Q: The target is a Mut7-C RNAse domain-containing protein from Chloroflexota.

Target sequence: MTEDRNSGTPPLLLDAMLGRLATWLRLMGYDAAYLADTDDIEVVRLARAEARVLLTRDRGLAARRGVRAILIASQSLEEQLAQVIREIGPPPEPITPRCSVCNTPLEPLPREAARERVPPYVWRTQQTFTYCPGCHRVYWPGTHWAAIQRQLREIGNPSSKS

Starting binder: QSSFLDRLFRSSNRRGRRLLLRILLRMFQVMMMMAMFSSADDDDDDDDEDEEDREAAYKSFFMRIAKLLAGDDSEIIKYLERLIAQ

Computed backbone of the complex, before any changes:
Amino acid sequence: MTEDRNSGTPPLLLDAMLGRLATWLRLMGYDAAYLADTDDIEVVRLARAEARVLLTRDRGLAARRGVRAILIASQSLEEQLAQVIREIGPPPEPITPRCSVCNTPLEPLPREAARERVPPYVWRTQQTFTYCPGCHRVYWPGTHWAAIQRQLREIGNPSSKS
Amino acid sequence: QSSFLDRLFRSSNRRGRRLLLRILLRMFQVMMMMAMFSSADDDDDDDDEDEEDREAAYKSFFMRIAKLLAGDDSEIIKYLERLIAQ
């Protein structure tokens, strides 16, 4: 079925108090706009105009009609991330990390194109690279990547058992 | 390890456990990727201690989130602890 393109996790908008949360949501693959210098009226306008779910610690903003909002209950980043996963759901699949600064989806970078853009030991030991088209930073898998890919293949197997 | 996964998913809530584990494993991959992020920015300092500390901090951060999402499911937590302890 080709209808899955628009059925994923909604785009998010985070107000000025949630900068660290925005950074981590982007890294996890959420489309998470963050407006540090924008007052509350402008935040609401953008959330409406772009159909974004507003994440805020401000009860007044969370109660506004015409905007879908989530009141972020905790100051703890761990609890904030868990709340987003519980209430919004996981990042859309396939999970593509976004640049923590630019909110731009990371794009594949051929290994040979990465040769001059990463430390030599990284290039020698890594096969998969991505980059941010906006700020041109290069990313590569961390430790455990291959082991985790194996586990994901095993649990994601379309099995006749189910 | 596959036999351990088979045991993990024998419960009546196996579909929910499978989904949760997929989310957590993907999150861990992203976190370990980002633990490497700063090493690409700055290749002029010899600071191996900071890289190891960063990875340990991300693993601890990950386990705190995993416990919040997994609740009382100690089998998922045990599995994750063994997996990341390498």

A: All structures and binding changes here are computational predictions, not observations.

Q: Is the variant with M36R and L68F an upgrade or a downgrade?

A: A predicted downgrade, so the starting binder remains the reference. Binder Arg36 keeps methionine's contact with target Trp140 and adds Gly142. Binder Phe68 still meets target Glu79 and Ala82 but loses Glu78. Either the new charge or the bulkier ring could be responsible.

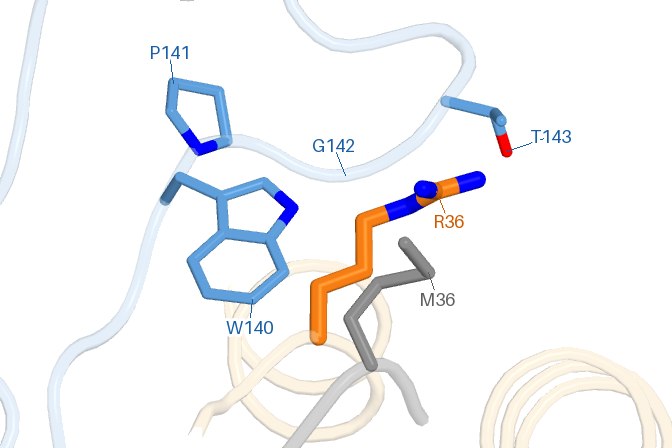
M36R near target Trp140 and Gly142, with the old side chain gray, the new one orange and target residues blue. Here and below, any dashes link polar atoms that lie close in one sampled model; only those that persist from model to model count as bonds in the text.

Q: Is F4Y with S38G expected to keep, gain or lose binding?

A: Likely to gain it, and this becomes the reference. Neither old residue had a steady contact. In the binder's first helix, Tyr4 now lies against target Ile88, Gly89 and Pro90 and forms backbone hydrogen bonds with Arg86 and Glu87. Binder Gly38 only grazes target Val138 and Trp140. The new foothold may explain the gain, though neither change is tested alone.

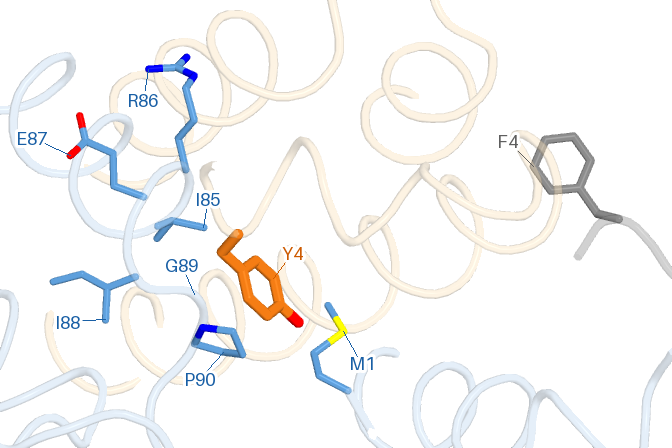
F4Y beside target Arg86 to Pro90, with the old binder overlaid on the new pose.

Q: Tell me if I65K with Y79K compromises binding.

A: Yes, severely in the prediction, which finds no reliable bound arrangement. Binder Ile65 rested against target Glu78, Leu81 and Ala82, while binder Tyr79 touched and hydrogen-bonded to target Gln151. Putting a charge beside nonpolar Leu81 and Ala82 is one plausible cost.

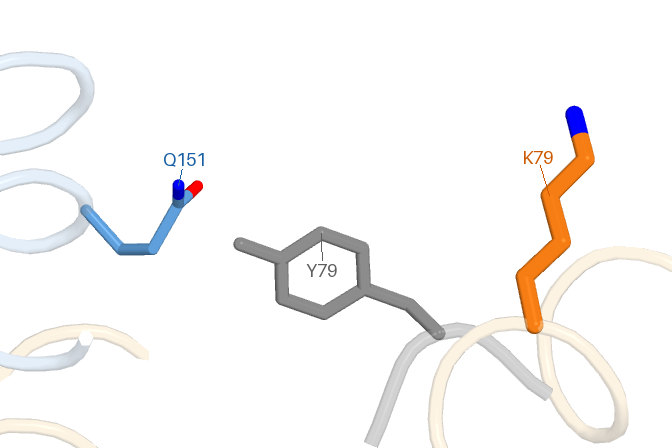
Y79K near target Gln151, with the variant overlaid on the earlier pose.

Q: Explain what M33F with F37N does to binding.

A: It leaves predicted binding about unchanged, and the reference stays. In the binder's second helix, position 33 trades target Trp145 for Tyr139 and Trp140. Position 37 gives up Tyr139 but hydrogen-bonds to the Trp140 backbone. One ring may be standing in for the other.

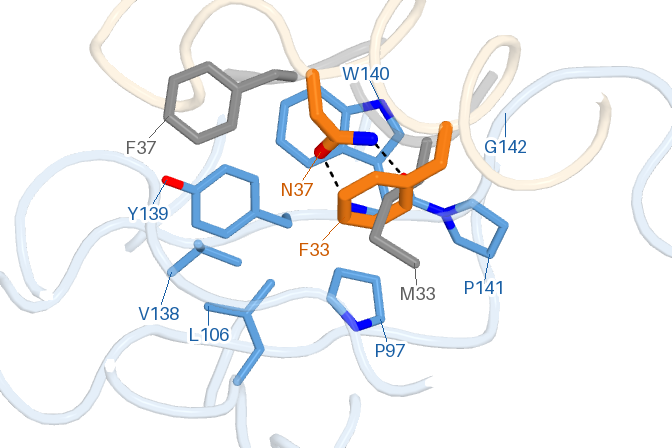
M33F and F37N beside target Tyr139 and Trp140.

Q: Should E55L with F61H bind worse than the reference?

A: Yes, it is predicted to, and the pose shifts. Binder Leu55 touches target His144 but cannot make glutamate's hydrogen bond to Thr143. Binder His61 hydrogen-bonds to target Glu78 and keeps Trp24, yet loses Leu77 and Leu81. A polar ring may suit those leucines poorly.

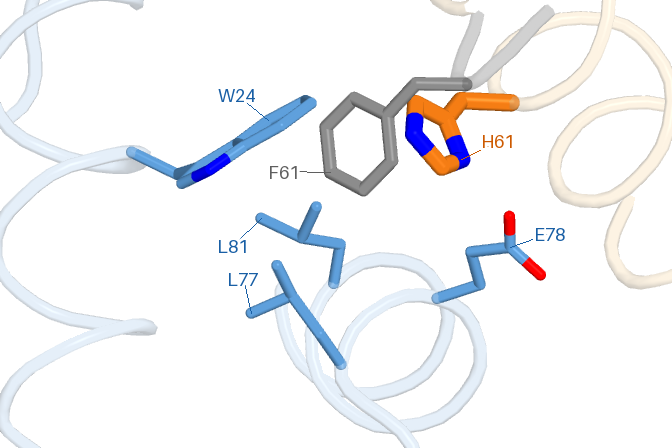
F61H among target Trp24, Leu77, Glu78 and Leu81.

Q: Would L5Y with L68Y bind more weakly or more strongly?

A: More weakly, the model suggests, again with a shifted pose. Binder Tyr5 reaches target Ile88, Gly89 and Pro90 but loses leucine's backbone hydrogen bond to Arg86. Binder Tyr68 merely brushes target Ala82 and Arg86, where leucine sat against Glu78, Glu79 and Ala82.

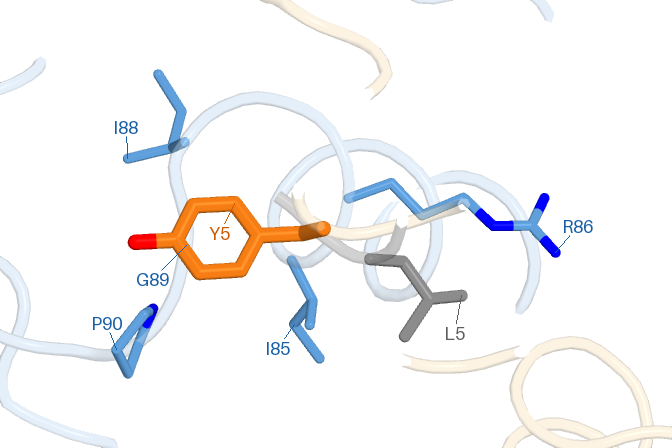
L5Y near target Arg86, Ile88, Gly89 and Pro90.

Q: Is F61Y with Y79R an upgrade or a downgrade?

A: Neither; a predicted sideways move, so the reference stands. Binder Tyr61 loses target Trp24 and Leu81, keeps Leu77 and hydrogen-bonds to the Glu78 backbone. Binder Arg79 preserves the hydrogen bond to target Gln151 and adds a salt bridge with Glu154. Gains and losses may cancel.

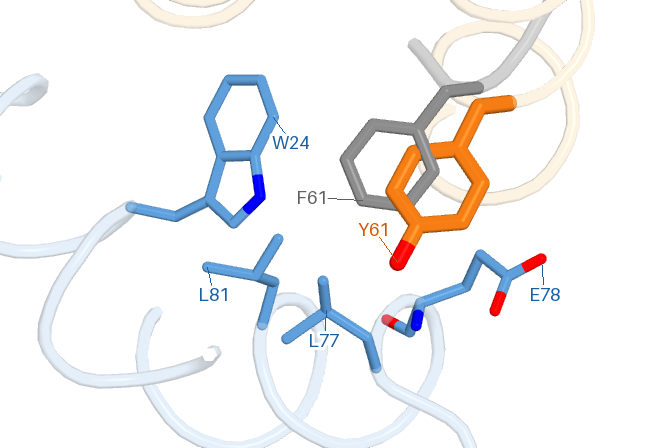
F61Y with target Trp24, Leu77, Glu78 and Leu81.

Q: Is I65S expected to keep, gain or lose binding?

A: Likely to lose it. In the binder's third helix, isoleucine covered target Glu78, Leu81 and Ala82, whereas serine scarcely reaches Glu78. This patch seems to need a sizeable nonpolar side chain, which also fits the earlier lysine result.

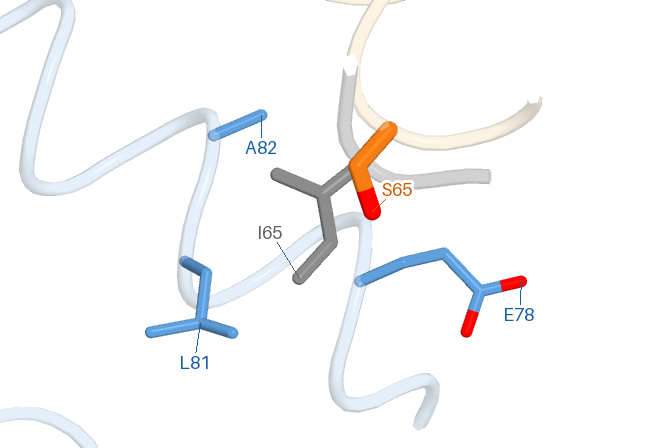
I65S facing target Glu78, Leu81 and Ala82.

Q: Tell me if M27I compromises binding.

A: Yes, predicted binding falls. Binder position 27 touches target Met28 and Ile85 either way, so its contacts don't explain the loss. Isoleucine branches close to the backbone and may fit the second helix less comfortably than flexible methionine.

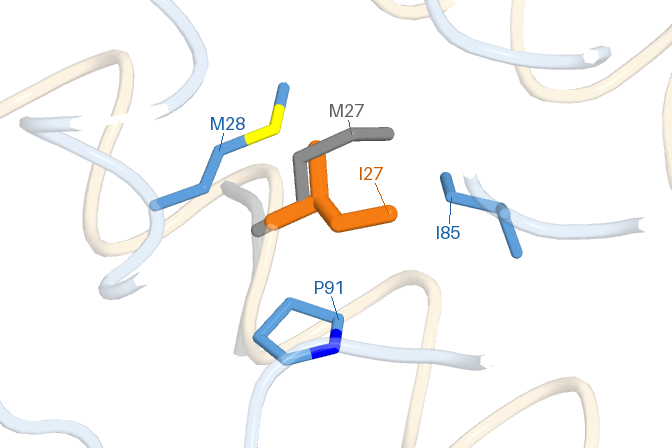
M27I beside target Met28 and Ile85.

Q: Explain what R26M with G38L does.

A: It impairs modelled binding. Binder Met26 keeps arginine's contacts with target Ile95 and Leu152 but, being uncharged, loses the salt bridge to Glu93. Binder Leu38 finds no steady partner. The missing charge pair is a possible cause, though the changes aren't separated.

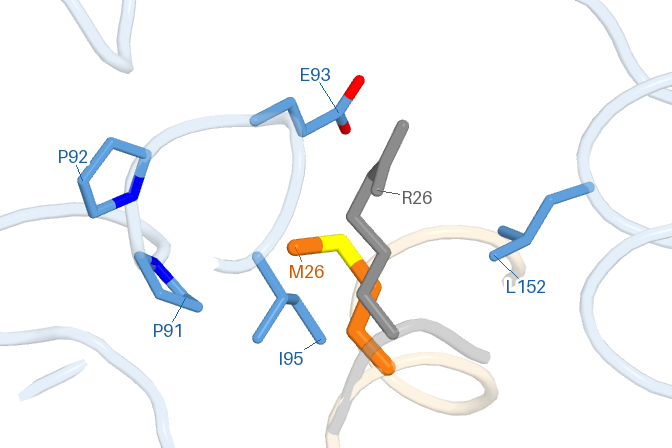
R26M near target Glu93, Ile95 and Leu152.

Q: Should R22K bind worse than the reference?

A: No, it should bind about the same, and the reference is kept. Like arginine, binder Lys22 forms a salt bridge with target Glu93 and lies along Leu152 and Ile155. Both offer a positive tip on a nonpolar stem.

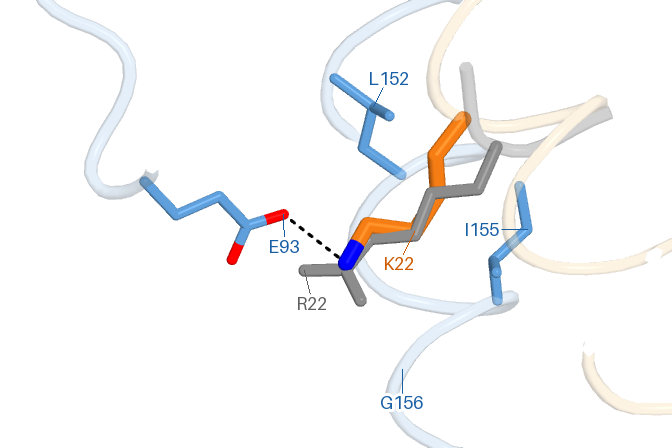
R22K with target Glu93, Leu152 and Ile155.

Q: Would L25I with R64I bind more weakly or more strongly?

A: Far more weakly by prediction, with no dependable pose. Binder Leu25 lay against target Gln151 and Leu152, and binder Arg64 paired with target Glu78. Isoleucine reshapes the first side chain and removes the second's charge; either could matter.

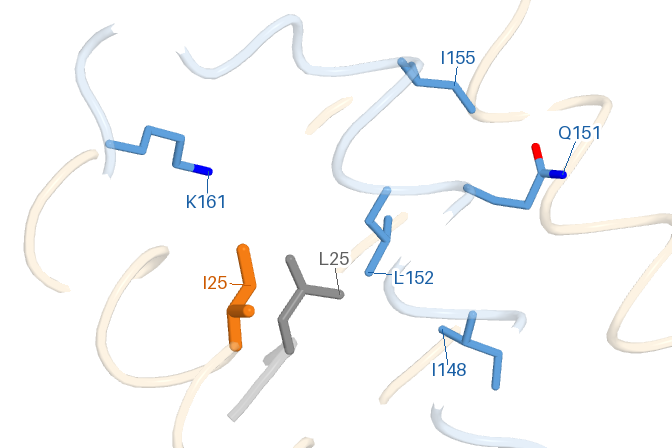
L25I near target Gln151 and Leu152.

Q: Is K59F with R64K an upgrade or a downgrade?

A: A computed downgrade. Binder Lys59 hydrogen-bonded to target His144, while phenylalanine makes no lasting contact. Binder Lys64 still touches target Glu78 but loses the salt bridge, so keeping a charge does not guarantee keeping its pairing.

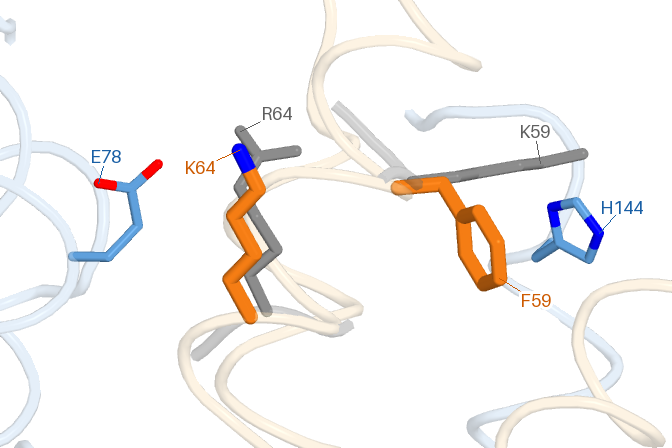
K59F and R64K with target His144 and Glu78.

Q: Is L68Y alone expected to keep, gain or lose binding?

A: Likely to lose a great deal. Binder Tyr68 keeps target Glu79 and Ala82 but not Glu78, and nearby binder Ile65 loses target Leu81. Every variant with a ring at 68 has fared worse, suggesting that leucine's shape fits this target helix better.

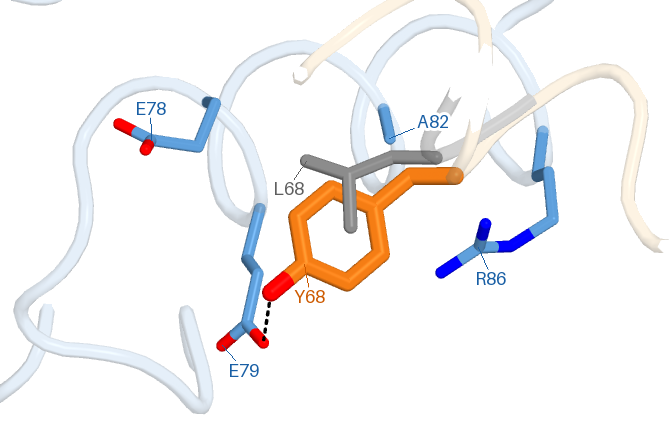
L68Y near target Glu78, Glu79, Ala82 and Arg86.

Q: Tell me if I23M with E55A compromises binding.

A: Yes, heavily, according to the model. Binder Met23 keeps target Pro90 and adds Ile85, but binder Ala55 loses all contact with target Thr143, including the hydrogen bond. Both variants replacing Glu55 do worse, though each carries another change.

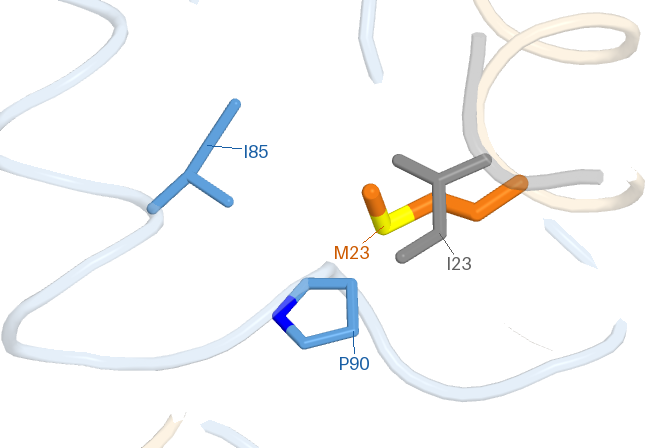
I23M beside target Ile85 and Pro90.

Q: Explain what V30A with R64W does.

A: It greatly impairs predicted binding, and no convincing complex emerges. Binder Val30 nestled against target Leu27 and Met28, which alanine probably covers less well. Tryptophan at binder position 64 cannot form the salt bridge to target Glu78. The blame can't be divided.

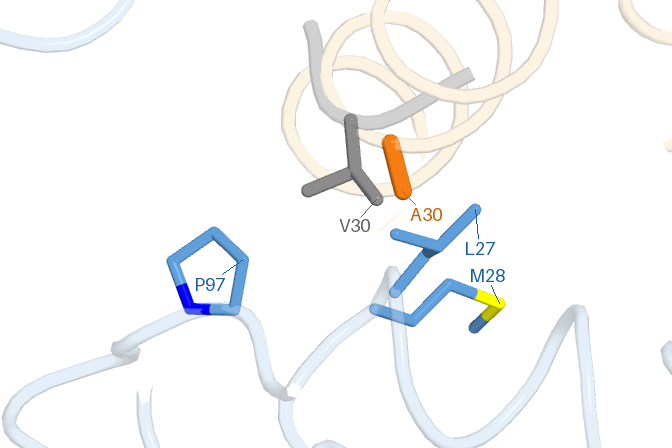
V30A facing target Leu27 and Met28.

Q: Should F61M bind worse than the reference?

A: No, it should bind better, and it becomes the reference. Binder Met61 keeps target Leu77 and Glu78 but gives up Trp24 and Leu81. Elsewhere, binder Arg22 loses its salt bridge to target Glu93. The contacts don't explain the gain; perhaps a flexible nonpolar chain settles more easily than a ring.

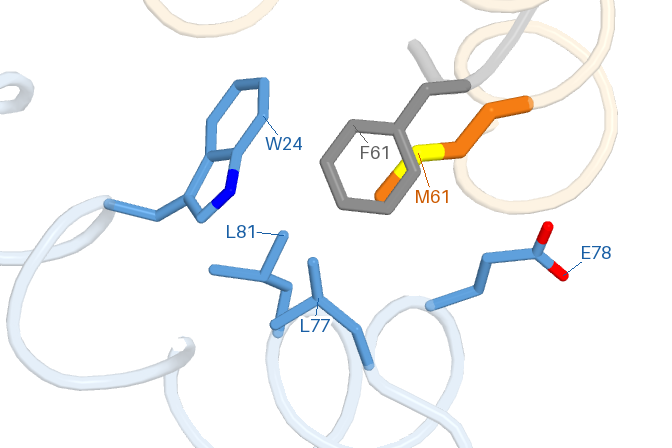
F61M among target Trp24, Leu77, Glu78 and Leu81.

Q: Would Q29R with M61F bind more weakly or more strongly?

A: Much more weakly, the model indicates, and the pose moves. Binder Arg29 keeps target Trp145 but swaps Ile148 for Leu152, while binder Phe61 regains target Trp24 and Leu81. Restoring phenylalanine undoes the previous gain, and the size of the drop suggests that a charge among nonpolar residues at 29 adds to the cost.

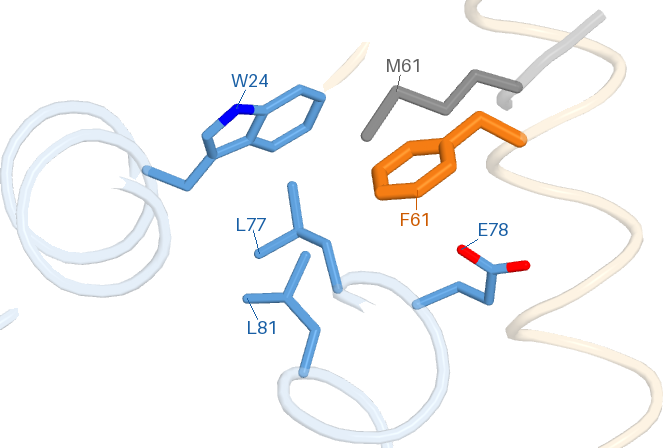
M61F with target Trp24, Leu77, Glu78 and Leu81.

Q: Which design comes out best overall?

A: The one carrying F4Y, S38G and F61M, which has a confidently modelled interface and is predicted to bind better than the starting binder.

Final binder: QSSYLDRLFRSSNRRGRRLLLRILLRMFQVMMMMAMFGSADDDDDDDDEDEEDREAAYKSMFMRIAKLLAGDDSEIIKYLERLIAQ

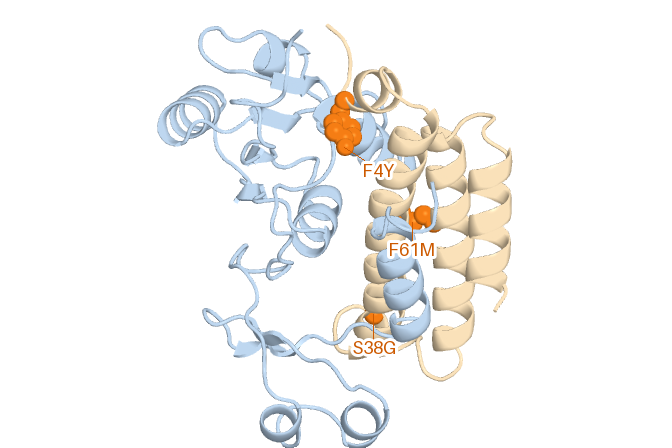
The whole final complex, with the target pale blue, the binder pale orange and side chains that differ from the start as orange spheres.

Q: What does this target want from a binder?

A: The predictions favor a largely nonpolar second helix, with binder Met27 and Val30 against target Met28 and binder Leu25 against target Leu152. In the third helix they favor nonpolar side chains without rings: binder Met61, Ile65 and Leu68 along the target helix running from Leu77 to Ala82. Binder Tyr4, introduced together with Gly38, adds a foothold around target Arg86 to Pro90.

Among polar contacts, they favor binder Arg64 paired with target Glu78, and retaining binder Arg26, Gln29 and Glu55, though all that evidence comes from paired changes. Binder position 22 accepts arginine or lysine.

They disfavor rings at binder position 68, small polar or charged residues at 65, and isoleucine at 27. Extra contacts alone are no guide, since methionine at 61 touches less of the target than phenylalanine yet is predicted to bind better.